# Nanobody substitutions against a DUF503 domain-containing protein

The target was a DUF503 domain-containing protein from Gammaproteobacteria.

Target sequence: MSDHTFCMTLLIIELLIPHAQSLKDKRSGLRGLKDRIRSRFNASVAEVGYQDKWQRSVLAVSLVSSDKRQLESNVARIRRLCAEATDLEIVSIAQEWL

Starting nanobody: QVQLVESGGGLVQPGGSLRLSCAASGFTFSEHVMTWVRQAPGKGPEWIATISQRLHTFYDDSTKGRFTISRDNAKNTLYLQMTSLKPEDTALYYCAKYEVVLRRLKIGRKEYRGPGTQVTVSS

Modelled complex:
Amino acid sequence: MSDHTFCMTLLIIELLIPHAQSLKDKRSGLRGLKDRIRSRFNASVAEVGYQDKWQRSVLAVSLVSSDKRQLESNVARIRRLCAEATDLEIVSIAQEWL
Amino acid sequence: QVQLVESGGGLVQPGGSLRLSCAASGFTFSEHVMTWVRQAPGKGPEWIATISQRLHTFYDDSTKGRFTISRDNAKNTLYLQMTSLKPEDTALYYCAKYEVVLRRLKIGRKEYRGPGTQVTVSS
């Protein structure tokens, strides 16, 4: 048995995109947020809800690390990043530890 | 506990207007996205309008231009101004807030709603 351990967490983020007037606008409005989450936190990000709606989205974000405290810090930073985005509004965020 | 209580419904003639109110308590109202939903007899719930914390508004196409959602965060109150009412607008109207929930990798929504206020549009 190995002493190697890891933690994984999943965020589900429901968003509004108030100024989107097409699916193209929605993709453009989400791109910056998705790219920042991926690059700053080494996360996987996918749209998992409302793919056919212009002004709504649900994102799934997954994170893995050997350090649970680092994941907790990264989740808090992701929540802040989402709350500070000016072209998006957050309906709610759910989290599950895996 | 989250409480939402609607008022302002009633009987109105076609072409008329009503203003619905939703009094909120048990949560920080100004920090939440709020929604109006209606349900006609024998039909499923129908989303009407949503207003964000930053006062951006979103409307279903069927009521856009006739209905206006607004909020007064100082009074913890959500409003729906309805004009040019039609018989097909007859329904129970309720306000709601929603939270995404995650259980066993399934995405769901928790609904917090009031009991609703009846709007009846009839001659």

The site lay mostly on the target's strands, where hydrophobic residues such as I12, L16, V48 and V91 were accompanied by acidic E14, E89 and E96. The nanobody's CDR1 touched L16 and V91, its CDR2 engaged P18, E89 and nearby backbone, and its CDR3 covered the area around I12. Numbering is sequential along each chain and follows no antibody scheme.

All structures and binding outcomes here were computed, and none was measured. Each design was made from the best one so far, called the reference, and compared with it.

## L102W

L102W in CDR3 was predicted to impair binding. The leucine had rested against target L10, I12 and E96, whereas the tryptophan design could not be placed reliably on the target. The bulky indole may have needed more room than these strands offered.

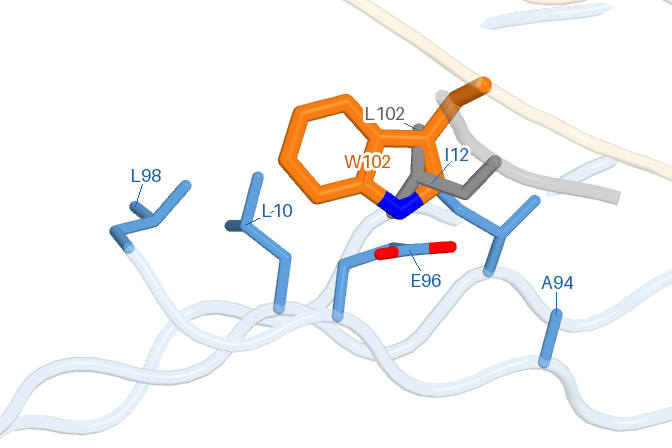
L102W is shown with the old side chain in gray, the new one in orange, and target residues including L10, I12 and E96 in blue. Dashes in these pictures mark polar contacts in a single prediction; the discussion ignores those that don't recur across predictions.

## R109G

Predicted binding also fell with R109G in CDR3. The arginine had formed a salt bridge with target E14 while lying near the positive charge of target R56. Glycine gave no dependable model of the complex. Losing the salt bridge, or loosening the loop, probably cost more than any relief from repulsion.

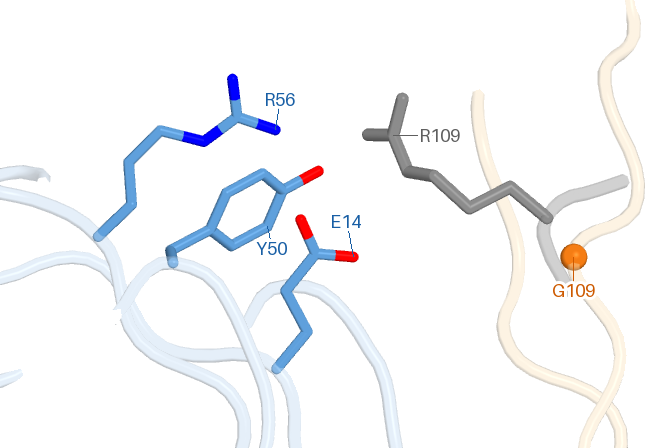
R109G is laid onto the earlier design's pose beside target E14, Y50 and R56.

## L102V

L102V was predicted to improve binding greatly, and this design became the reference. Valine kept the contact with target I12 and exchanged L10 and E96 for A94. Elsewhere in CDR3, E99 came to rest on target S92, and the backbone of L105 gained a hydrogen bond to target E96. Together with the tryptophan result, this suggested that a compact side chain let the loop settle better against the strands.

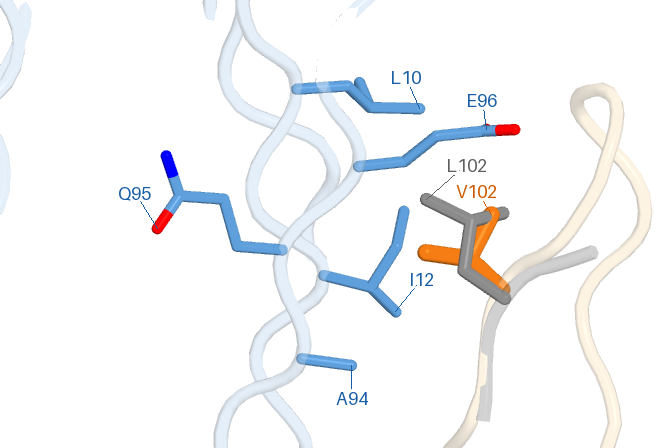
L102V is shown among target L10, I12, A94 and E96.

## R54K and F58V

Combining R54K and F58V in CDR2 weakened predicted binding. The arginine had hydrogen-bonded to the backbone of target A83, A85, T86 and L88, and through its own backbone to E89. Lysine, which lacks the broad guanidinium group, kept only the packing against E89.

V58 still reached target Q55 but lost the phenylalanine's contacts with L16 and P18. Binder H56 gained packing against target E89, while binder E99 left target S92. Either substitution could have caused the decline.

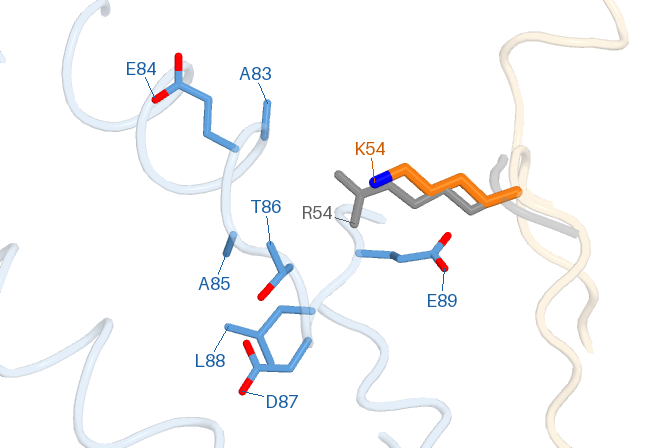
R54K is shown beside the target segment from A83 to E89.

## I107L

I107L in CDR3 was predicted to impair binding severely. Isoleucine had sat against target I12 and V48, and with leucine no convincing bound arrangement emerged. Because the two residues are alike in size and hydrophobicity, the fit may have depended on where the side chain branched.

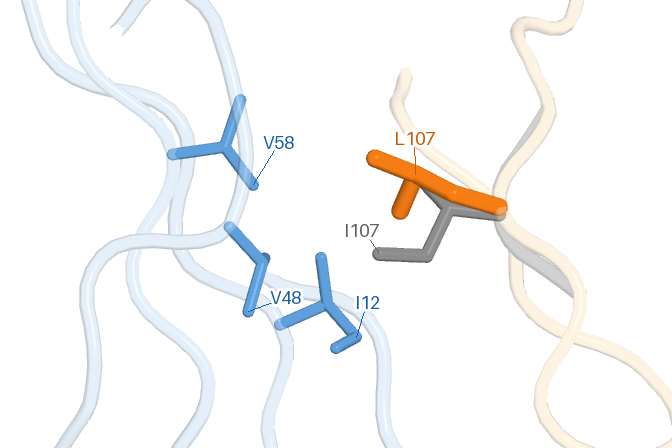
I107L is shown with target I12, V48 and V58.

## V33L

A large loss in predicted binding followed V33L in CDR1. Valine had nestled against target L16 and V91, but the leucine design had no reliable placement. This hydrophobic spot may have had too little space for a longer side chain.

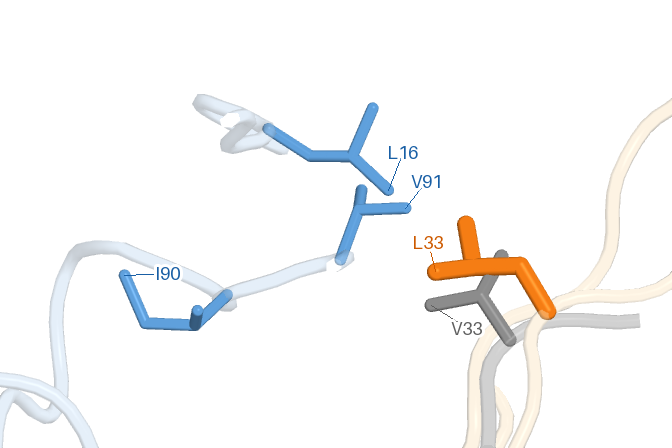
V33L is shown near target L16, I90 and V91.

## R54S and R109F

Together, R54S and R109F were predicted to impair binding greatly. The reference had used R54 to bond to the target backbone and R109 to pair with target E14. The new contacts were too uncertain to describe, although serine would lack the reach for the first role and phenylalanine the charge for the second. Their separate costs were unknown.

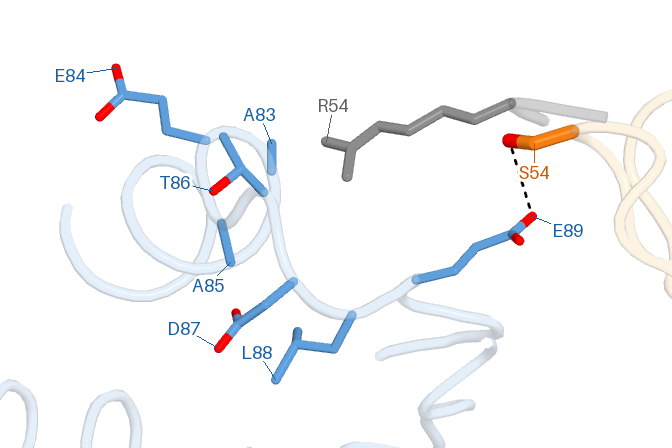
R54S is shown alongside target residues A83 through E89.

## F58M

F58M left predicted binding essentially unchanged, and the reference kept its phenylalanine. Methionine held the contacts with target L16 and Q55 but gave up P18. An aromatic ring therefore seemed dispensable here, at least when replaced by a long hydrophobic side chain.

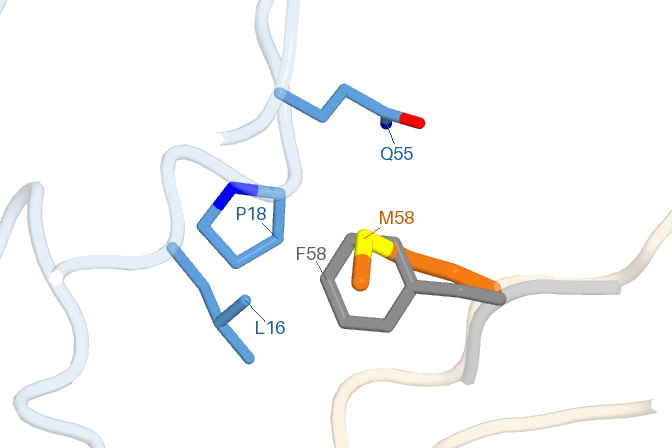
F58M is shown with target L16, P18 and Q55.

## V100Y

Predicted binding dropped sharply with V100Y in CDR3. Valine had contacted target I12, S92 and I93, with its backbone hydrogen-bonded to S92. The tyrosine design yielded no trustworthy complex. A large ring may have crowded a place where the two chains needed to approach closely.

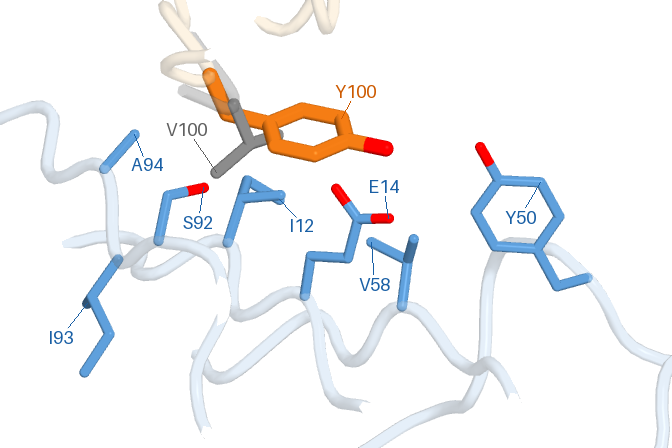
V100Y is shown among target residues including I12, E14, S92 and I93.

## M34L and G108S

M34L in CDR1, paired with G108S in CDR3, was predicted to impair binding. Neither position touched the target consistently, before or after. Binder V100 nevertheless traded target I93 for E14, and binder E99 lost target S92. An indirect effect on loop shape was plausible, but could not be assigned to either substitution.

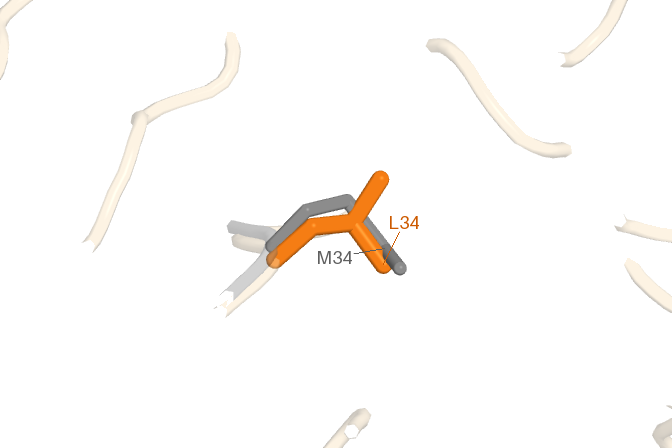
M34L is shown with no target residue close enough to be drawn.

## H56Y and E111M

H56Y in CDR2, paired with E111M in CDR3, was predicted to improve binding, and both joined V102 in the reference. Histidine had touched target P18 and hydrogen-bonded to E89. Tyrosine lay against P18, H19 and E89 and hydrogen-bonded to H19, while binder R54 gained a salt bridge with target E89.

The larger ring may have spanned this surface better and freed the glutamate for the arginine. Position 111 made no lasting target contact in either form, but a contribution from it could not be excluded.

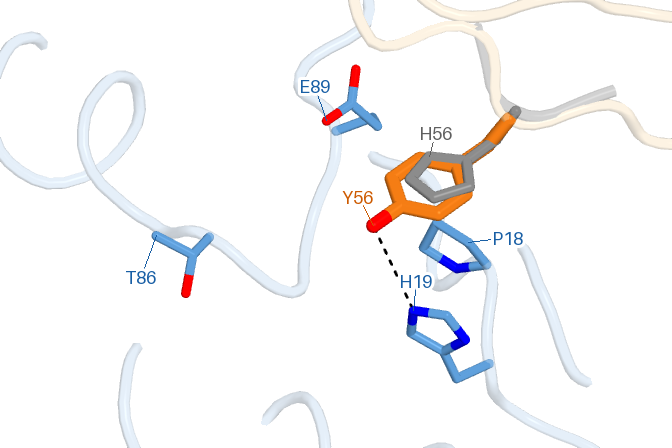
H56Y is shown with target P18, H19, T86 and E89.

## Y56H and V102L

The reversions Y56H and V102L brought a steep fall in predicted binding. Histidine lost target H19 and resumed its hydrogen bond to E89, and the salt bridge from binder R54 disappeared. Leucine again touched target L10 and E96 in place of A94. M111 remained, so it was evidently unable to sustain the earlier gains alone.

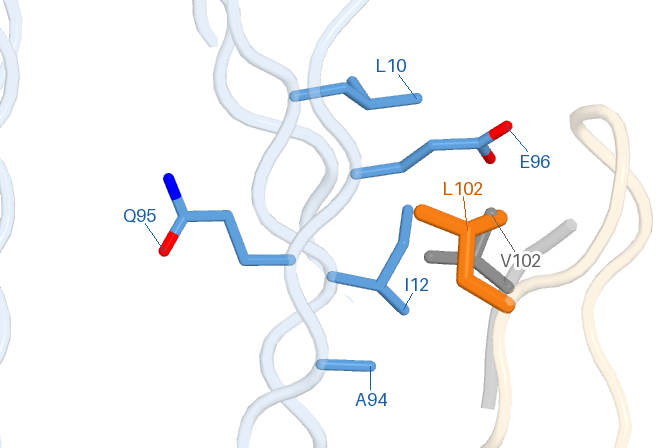
V102L is shown with target L10, I12, A94 and E96.

## R104V and R109L

R104V with R109L, both in CDR3, was predicted to impair binding severely. In the reference, the backbone of R104 had hydrogen-bonded to target E96, and R109 had paired with target E14. The new design could not be positioned with confidence. Loss of the salt bridge fitted the earlier results at position 109, though valine at 104 may also have mattered.

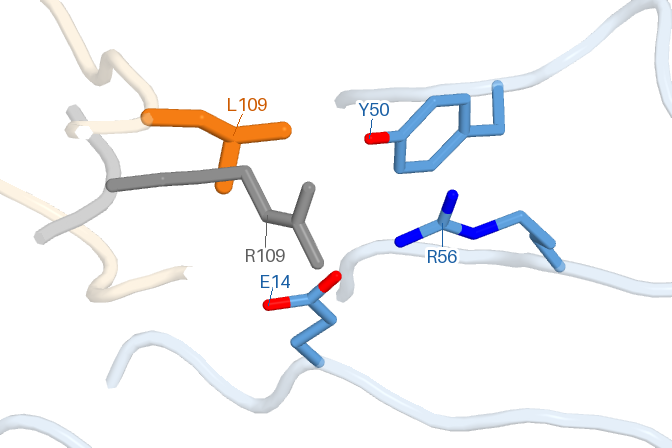
R109L is shown near target E14, Y50 and R56.

## Y98F and R104N

Y98F with R104N, both in CDR3, improved predicted binding and gave a new reference. Either ring at position 98 only grazed target V91 and S92, and asparagine preserved the hydrogen bond from the backbone at 104 to target E96. The contacts did not explain the gain or show which substitution produced it.

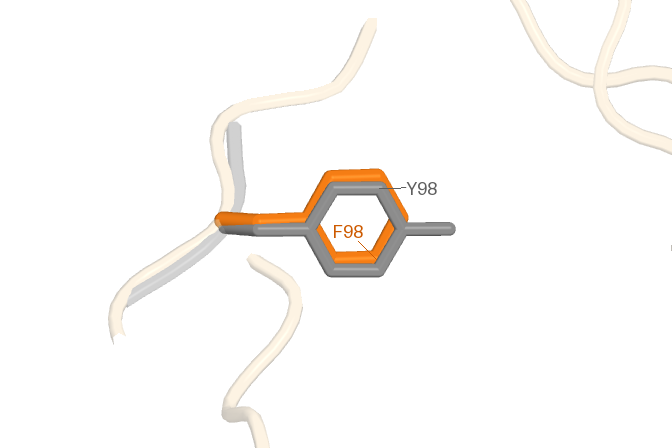
Y98F is shown without target residues, as none lay near enough to draw.

## Y56H and N104R

Reverting through Y56H and N104R was predicted to impair binding. Histidine again gave up target H19, and binder R54 lost its salt bridge with target E89 while gaining a hydrogen bond to the backbone of T86. Position 104 kept its backbone bond to target E96. The contacts pointed toward position 56, although its effect was not isolated.

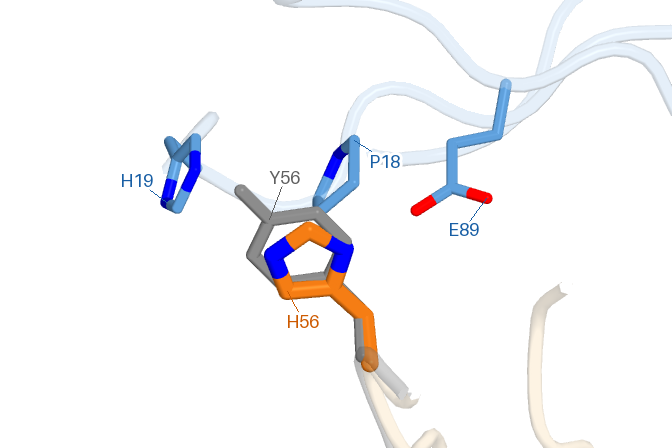
Y56H is shown beside target P18, H19 and E89.

## F98Y and V102L

Predicted binding declined with F98Y and V102L, so the reference stood. Position 98 remained at the margin of the interface, while leucine again exchanged target A94 for L10 and E96. Binder V100 picked up target A94, but binder L105 lost its backbone hydrogen bond to target E96. This agreed with a preference for valine at 102 and left the role of F98 open.

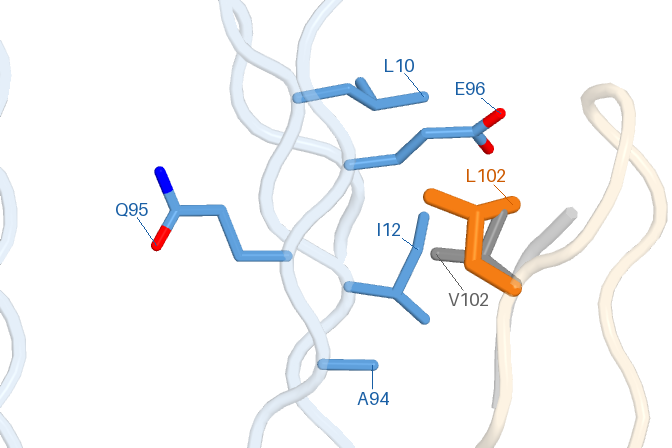
V102L is shown against target L10, I12, A94, Q95 and E96.

## The design with H56Y, Y98F, L102V, R104N and E111M

The best design carried these five substitutions. It was predicted to bind far better than the starting nanobody, and its interface was modelled with moderate confidence.

Final sequence: QVQLVESGGGLVQPGGSLRLSCAASGFTFSEHVMTWVRQAPGKGPEWIATISQRLYTFYDDSTKGRFTISRDNAKNTLYLQMTSLKPEDTALYYCAKFEVVVRNLKIGRKMYRGPGTQVTVSS

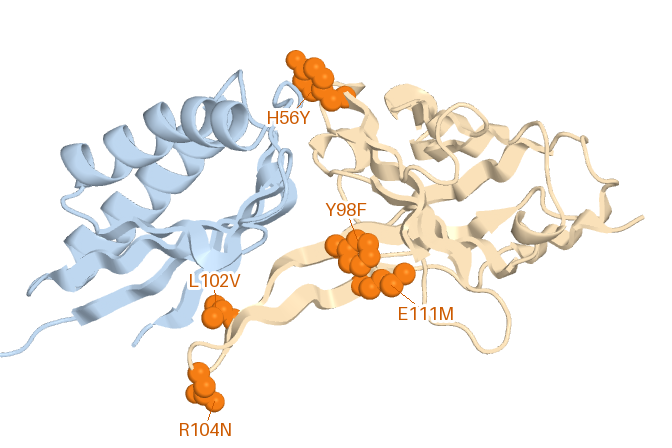
The whole final complex is shown with the target in pale blue, the binder in pale orange, and side chains that differ from the start as orange spheres.

On the target's hydrophobic strands, the predictions favored compact, beta-branched binder residues: V33 against L16 and V91, and V100, V102 and I107 around I12. L102V was the only substitution shown to improve predicted binding by itself. Position 58 accepted phenylalanine or methionine, both of which reached target L16 and Q55.

For the polar contacts, the predictions favored arginine at binder position 54 for target E89 and the preceding backbone, tyrosine at 56 for target P18 and H19, and arginine at 109 for target E14. Binder S52 and Q53 also hydrogen-bonded around target E89 but were never varied, and the CDR3 backbone bonded to target S92 and E96. Binder F98, N104 and M111 arrived in paired substitutions, so their individual value remained uncertain.

The predictions argued against leucine at binder positions 33, 102 and 107, and against large aromatic rings at 100 and 102. Every design that replaced R54 or R109 fared worse, as did M34L with G108S, so even positions without steady target contacts could not be assumed free to change.